Nanobody replacements against a Thermaceae DUF402 protein

A loop proline is the landmark of this site on the DUF402 domain-containing protein from Thermaceae, and all three CDRs of the starting nanobody converge on it.

The target sequence is MHLKVETHNLVARTHEVKAGVFPVQIYQEHSHGLYVERDFYGHPLHKHWQAHILPELNLQVCRYTPHSGDPEWEYYIDVVQVRSQAHLWQVQDLYLDVGVLPNRSLHILDTHEALEALQQGLITLEQFALALLTTHELVNRLSLNGNDLSLALAAIGIVLNWDYTPPSTL

The starting nanobody is QVQLQESGGGLVQPGGSLRLSCAASGDVLSIRAMGWYRQSPGKQRELVATITSRGDIRHVYSVKGRFTISRENAKNAWYLQMNSLKPEDTGVYYCHAYTRSRRESWGQGTQVTVSS

The two are predicted to dock like this:
């Protein structure tokens, strides 16, 4: 089990993960956080990734494009802790995830992994508590809104744009 | 969790064939992509072939037409048929699984040696 921290450099336009440093096609800051869009290189299932990092909600809302066909998840939502300073955004994954299927079924994922991370000291008790509270708040908000994430976020004044235009020189 | 066990490696002459097998156990219904990677001496681990749960197959260019990945869902297993083997195919071959929750599992590796 390993610490899950990733770094976005908005000036260099790079996403640093455990597997390496990858170019980012789009960064767009907005009033609720950061939009990220990039290709995968050599990934067995996915070719493309879009995400909204929402620091005040402790969420990273992901959409994946598979190599062919439709994605399994409409949204894959990570519970995260975000630290940003100038052009650097550091995202720590707290291991708990919520998946939303196209039929609006909800799945809480990786509870066992979050417990193991706590037991190994990769996250603090305070971070584990944040992950639980954030997950439950998200699931409750989804439940009040027919498991429609767009409606659930709109109820707290958040509308996410997924259709940014890439720079013409790229 | 998903556990993986490889078999079928060995020593073979150039032009020969081997068949690698990978058996999966544990949370096998969560698997969405299955694959084979290899690590040659002095090199990093590289993709050889993958097959998704939908049946989409990808091969690295150097093995296209020589290697075939397949799966047997009833046994939770996938295979790499390696034909027309070359010395540059020598390395440790690892089976790999990727799940719906973005978890990865690796086998222990099986040695493939192609030499005269």
């Amino acid at each position: 089990m390993h610490l899950k921290v990733e770094t976005h450099n908005l000036v260099a336009r790079t996403h640093e993960v455990k597997a390496g440093v990858f170019p980012v096609q789009i960064y767009q800051e907005h009033s609720h956080g950061l939009y990220v869009e990039r290709d995968f290189y050599g990934h067995p299932l996915h070719k493309h990734w879009q995400a909204h990092i929402l620091p005040e909600l402790n969420l990273q809302v992901c959409r994946y494009t598979p190599h062919s066909g439709d994605p399994e998840w409409e949204y894959y939502i990570d519970v995260v802790q975000v630290r940003s300073q100038a052009h650097l955004w550091q995202v720590q994954d707290l291991y708990l995830d919520v998946g939303v299927l196209p039929n609006r079924s909800l799945h809480i994922l990786d509870t066992h992994e979050a417990l193991e991370a706590l037991q190994q000291g990769l996250i603090t008790l305070e971070q584990f508590a944040l992950a639980l509270l954030t997950t439950h708040e998200l699931v409750n908000r989804l439940s009040l809104n027919g498991n429609d994430l767009s409606l659930a976020l709109a109820a707290i004044g958040i509308v996410l744009n997924w259709d940014y235009t890439p720079p013409s020189t790229l | 969790q998903v556990q993986l066990q490889e078999s079928g490696g060995g020593l073979v002459q150039p032009g020969g064939s081997l068949r690698l097998s990978c058996a999966a156990s544990g949370d096998v219904l969560s698997i969405r992509a299955m694959g084979w990677y290899r690590q040659s001496p002095g090199k990093q681990r590289e993709l050889v072939a993958t097959i998704t749960s939908r049946g989409d197959i990808r091969h690295v260019y150097s093995v296209k037409g020589r290697f075939t990945i397949s799966r047997e869902n009833a046994k939770n297993a996938w295979y790499l048929q390696m034909n027309s083997l070359k010395p540059e195919d020598t390395g440790v071959y690892y089976c790999h699984a990727y799940t719906r929750s973005r978890r990865e599992s690796w086998g222990q590796g099986t040695q493939v040696t192609v030499s005269s």

Numbering is sequential along each chain and follows no antibody scheme. Every structure and effect here comes from comparing computed models, with nothing measured.

The proline is target P44, and binder A33, T50 and Y98 rest against it. CDR2 reaches target H67 and S68, while CDR3 extends over Y64, W73 and Y76 and pairs its arginines with the target's E72, D78, D93, D97 and E113. Each variant is made from the best design so far, the reference, which is initially the starting nanobody.

If R54->F + R58->H + S101->G is tested, it should come out far behind the reference. Binder R54, R58 and S101 hydrogen-bond to target S68, H43 and H67, and Y76, respectively. The replacements remove long polar side chains and loosen the CDR3 backbone, and no reliable pose emerges to show which matters.

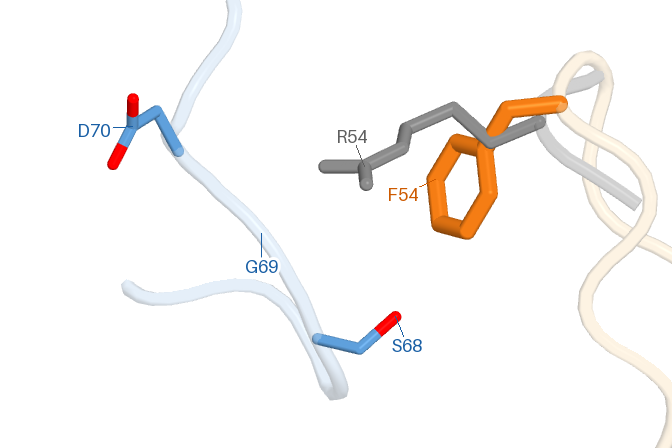
R54->F overlaid on the reference pose near target S68, G69 and D70, with the old side chain gray, the new one orange and target residues blue. Only one of the repeated predictions is pictured each time, with dashes for its possible hydrogen bonds; the text counts only contacts that most of the models share.

With R54->N + R100->H + R102->I in place, the binder appears to match the reference. The pose shifts and CDR2 loses hydrogen bonds. H100 keeps the backbone bond to target W73 but not the E72 salt bridge, while I102 trades the aspartates for packing against target H46, Y64, W73 and Y76. Nonpolar contact may offset the lost charge pairs.

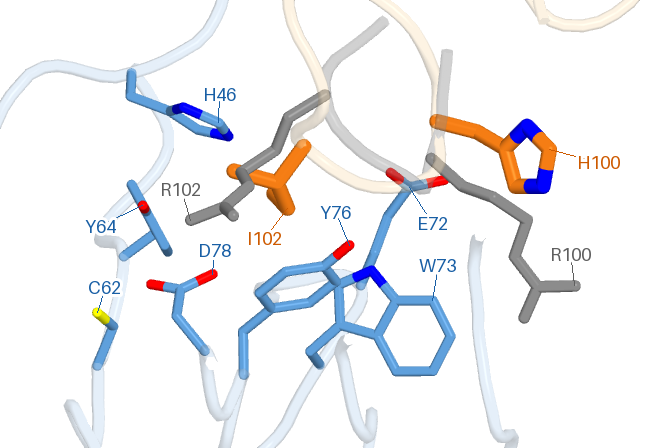
R102->I and R100->H near target Y64, E72, W73, Y76 and D78.

The modeled complex suggests that R54->K + D56->E + R58->L greatly loosens binding. The original residues hydrogen-bond to target H43, H67 and S68. Here the nanobody moves, and none of the new side chains finds a lasting partner.

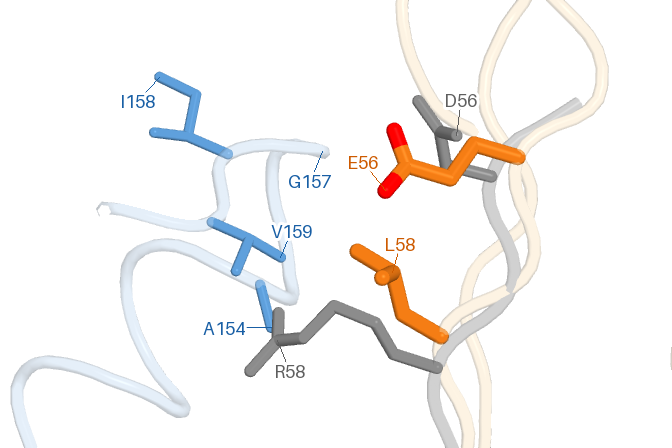
R58->L and D56->E near target A154, G157, I158 and V159, with the old binder overlaid on the new pose.

A33->G + R100->K probably impairs binding severely. Glycine removes the methyl group that touches target P44, and lysine lacks the flat guanidinium that R100 brings to target E72 and W73. Either could matter, but the model cannot place this binder with confidence.

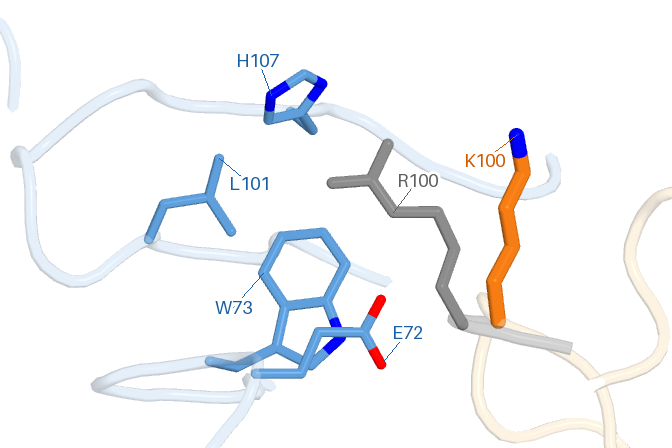
R100->K near target E72, W73, L101 and H107.

If tested, D56->L + R58->S should fall well short of the reference. Leucine cannot reproduce the hydrogen bond from D56 to target S68, and serine is probably too short to reach target H43 and H67 as R58 does. The pose is unresolved.

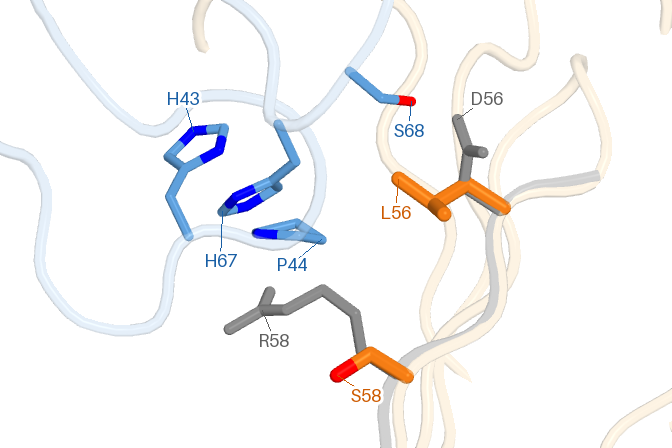
R58->S and D56->L overlaid on the reference pose near target H43, P44, H67 and S68.

Carrying R54->I + D56->S + R58->L, the binder appears to underperform the reference badly. The side chains that bond to target H43, H67 and S68 become aliphatic or very small, plausibly leaving CDR2 little to hold with. No dependable complex forms in the model.

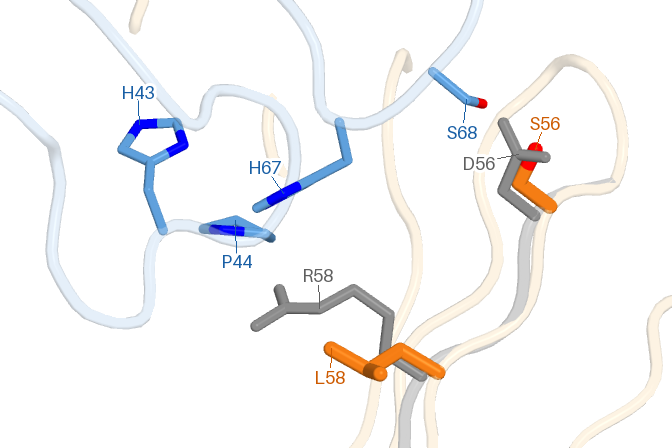
R58->L and D56->S overlaid on the reference pose near target H43, P44, H67 and S68.

The model suggests that R54->K + D56->Y + R58->L tightens binding, and this becomes the reference. CDR2 exchanges hydrogen bonds for packing: Y56 lies against target H67 and S68, L58 meets G42, and K54 only grazes S68. The earlier K54/E56/L58 variant differs only at position 56, so tyrosine is decisive in this background, presumably because its ring covers H67 as R58 once did.

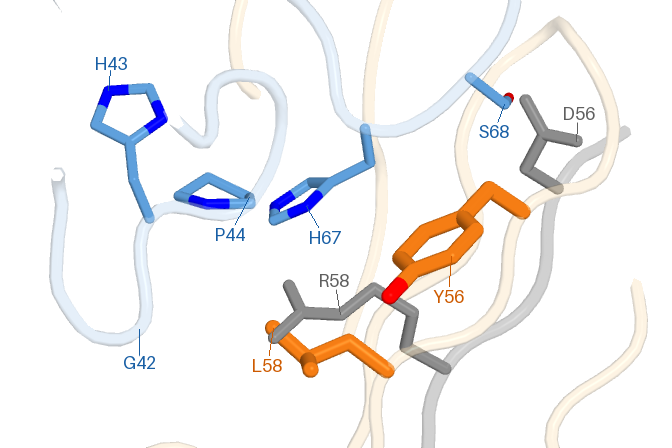
R58->L and D56->Y near target G42, H43, H67 and S68.

T52->N + K54->Y + Y56->E probably weakens binding a great deal. N52 adds a bond to the target's P44 backbone, Y54 reaches L45, P66 and D70, and E56 bonds to S68. However, the ring against target H67 is gone and binder Y98 leaves P44. Those losses may outweigh the gains, though the contacts alone do not explain so large a drop.

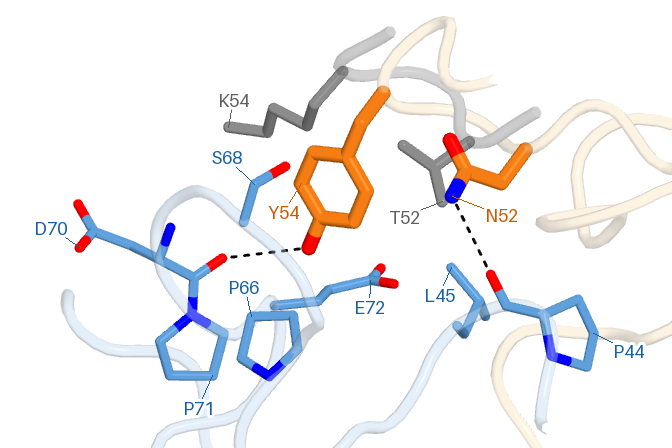
K54->Y and T52->N near target P44, L45, P66 and D70.

A test of Y56->R + R102->F should put it far below the reference. It removes both the ring on target H67 and the arginine that bonds to target Y64, D78 and D97. No credible pose results, and since isolating the cause is impossible here and I102 was tolerated earlier, lost charge need not be the reason.

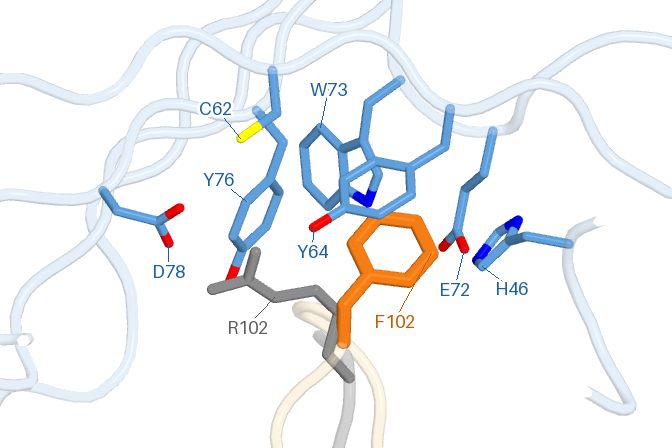
R102->F near target Y64, W73, Y76 and D78.

With H96->Y + S101->N + R103->S, the binder appears much weaker than the reference. H96 only brushes target P44, S101 sits against target Y76 and L109, and R103 pairs with E113. Crowding or the lost salt bridge could be responsible, but the placement is too uncertain to say.

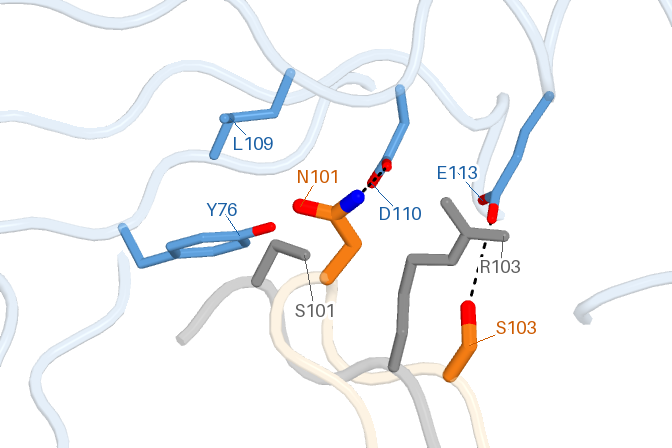
S101->N and R103->S near target Y76, L109, D110 and E113.

Modeling indicates that R32->Y + L58->I sharply loosens binding. Tyrosine cannot keep the salt bridge from R32 to target E72, and isoleucine branches closer to the backbone than the leucine that meets target G42. No trustworthy pose is available to separate these effects.

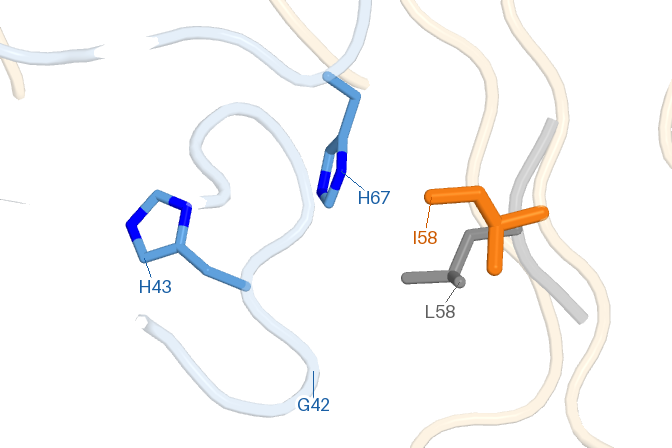
L58->I overlaid on the reference pose near target G42, H43 and H67.

R100->S + R103->K probably impairs binding. S100 keeps the backbone bond to target W73 but loses the side-chain packing and the E72 salt bridge. K103 pairs with target D110 as well as E113, yet approaches the positive charge of target K4. Lost contact and repulsion may both contribute.

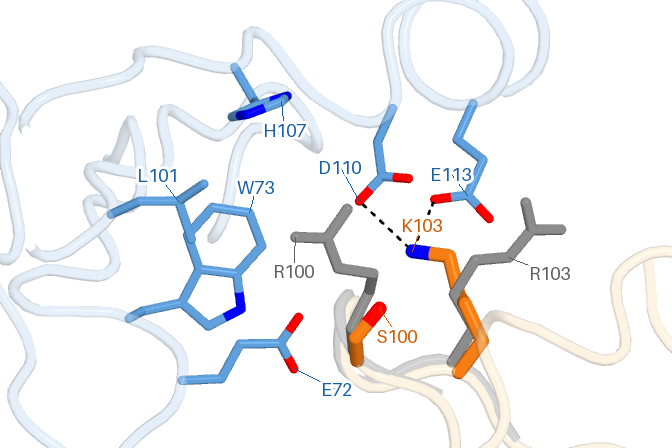
R100->S and R103->K near target E72, W73, D110 and E113.

If R102->Q + R103->Y is tested, it should trail the reference by a wide margin. Both arginines face acidic target residues, R102 at D78 and D97 and R103 at E113. Neutralizing them together plausibly suits this surface poorly, and the model settles on no pose.

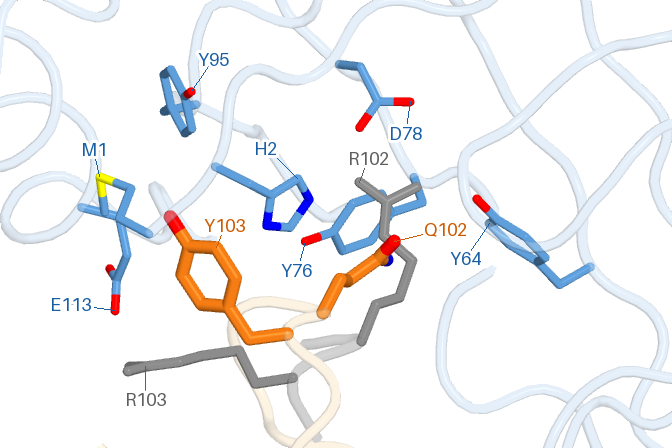
R102->Q and R103->Y near target Y64, Y76, D78 and E113.

With A33->F + T52->I in place, the binder appears to do far worse than the reference. The small original side chains fit against target P44 and L45. Bulkier ones may hold that loop away, though there is no firm pose in which to check.

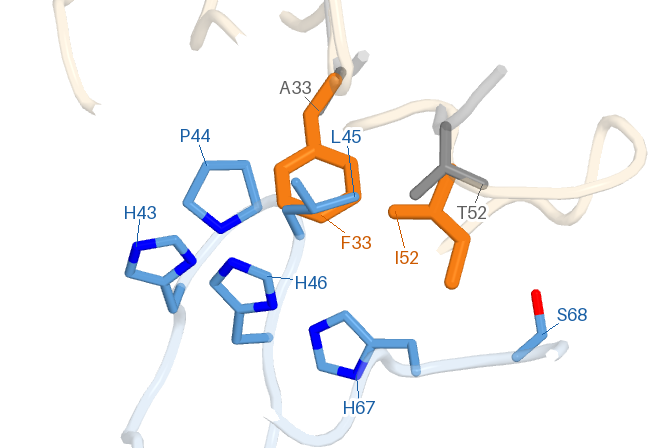
A33->F and T52->I overlaid on the reference pose near target H43, P44, L45 and H46.

The prediction is that T52->H + Y56->R + Y98->K greatly loosens binding. Flexible cations replace the rings that cover target H67 and H43 to L45, and a larger residue takes the place of T52 beside L45. Lost packing is a likely cause, although the binder's position remains undefined.

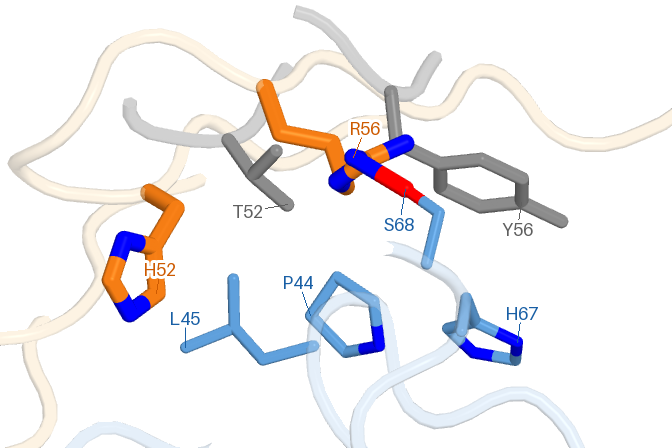
Y56->R and T52->H near target P44, L45, H67 and S68.

L58->G + R100->M probably damages binding heavily. Glycine leaves no side chain to meet target G42, and methionine offers length but no charge for target E72. With no convincing pose, neither can be singled out.

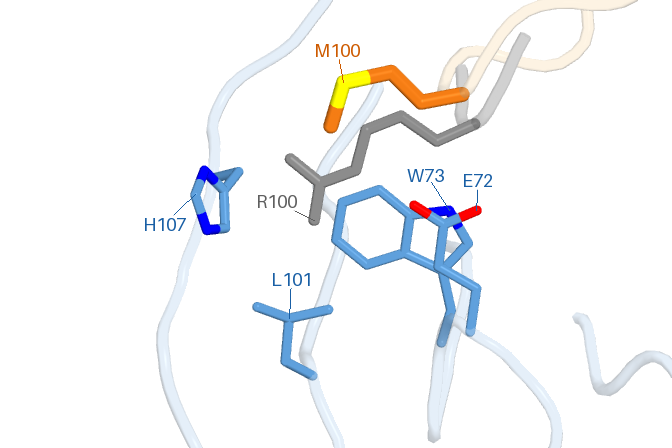
R100->M near target E72, W73, L101 and H107.

If T52->N + Y98->H is tested, it should come out ahead of the reference, and both replacements are kept. N52 trades packing on target L45 for a bond to the P44 backbone, while the smaller H98 ring retains P44 and L45 but releases H43. Binder A33 gains L45 and S101 bonds to target D110, although R102 loses D97. N52 also appeared in a much poorer variant, so its value may depend on its neighbors.

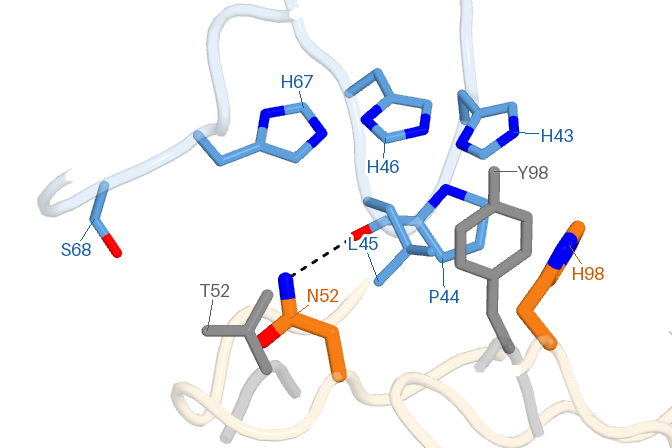
Y98->H and T52->N near target H43, P44, L45 and H46.

This is the best design overall. It carries T52->N + R54->K + D56->Y + R58->L + Y98->H and is predicted, with a confident interface, to bind far better than the starting nanobody.

Its sequence is QVQLQESGGGLVQPGGSLRLSCAASGDVLSIRAMGWYRQSPGKQRELVATINSKGYILHVYSVKGRFTISRENAKNAWYLQMNSLKPEDTGVYYCHAHTRSRRESWGQGTQVTVSS

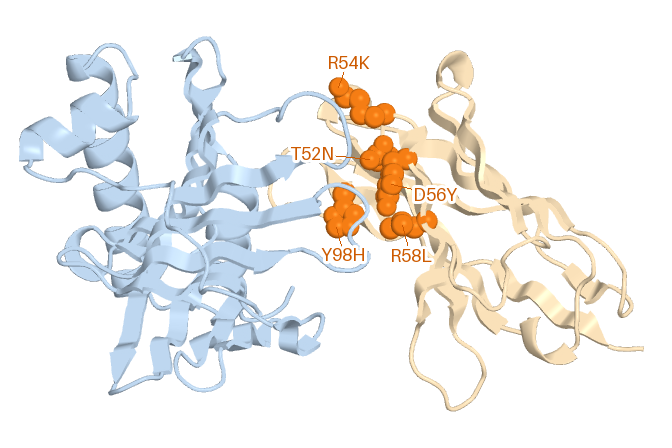
The final complex, with the target pale blue, the binder pale orange and side chains that differ from the start as orange spheres.

The predictions favor a binder that closely surrounds target P44 and L45, with small residues at 33 and 50, asparagine at 52 for the backbone bond and a compact ring at 98. Beside that loop they favor tyrosine at 56 against target H67, the best-supported single choice, with leucine at 58 against G42. Position 54 contributes little direct contact.

Across the acidic and aromatic part of the site, the models favor binder R32 and R100 at target E72, S101 by L109 and D110, R102 among Y64, Y76 and D78, and R103 against E113. Histidine at 100 with isoleucine at 102 is tolerated in a shifted pose, without a predicted gain. They disfavor bulky hydrophobic residues at 33 and 52 together, glutamate or arginine in place of Y56, and most combinations that strip CDR3 of its arginines. Because the replacements come in groups, most of these preferences describe combinations and are less certain for any one residue.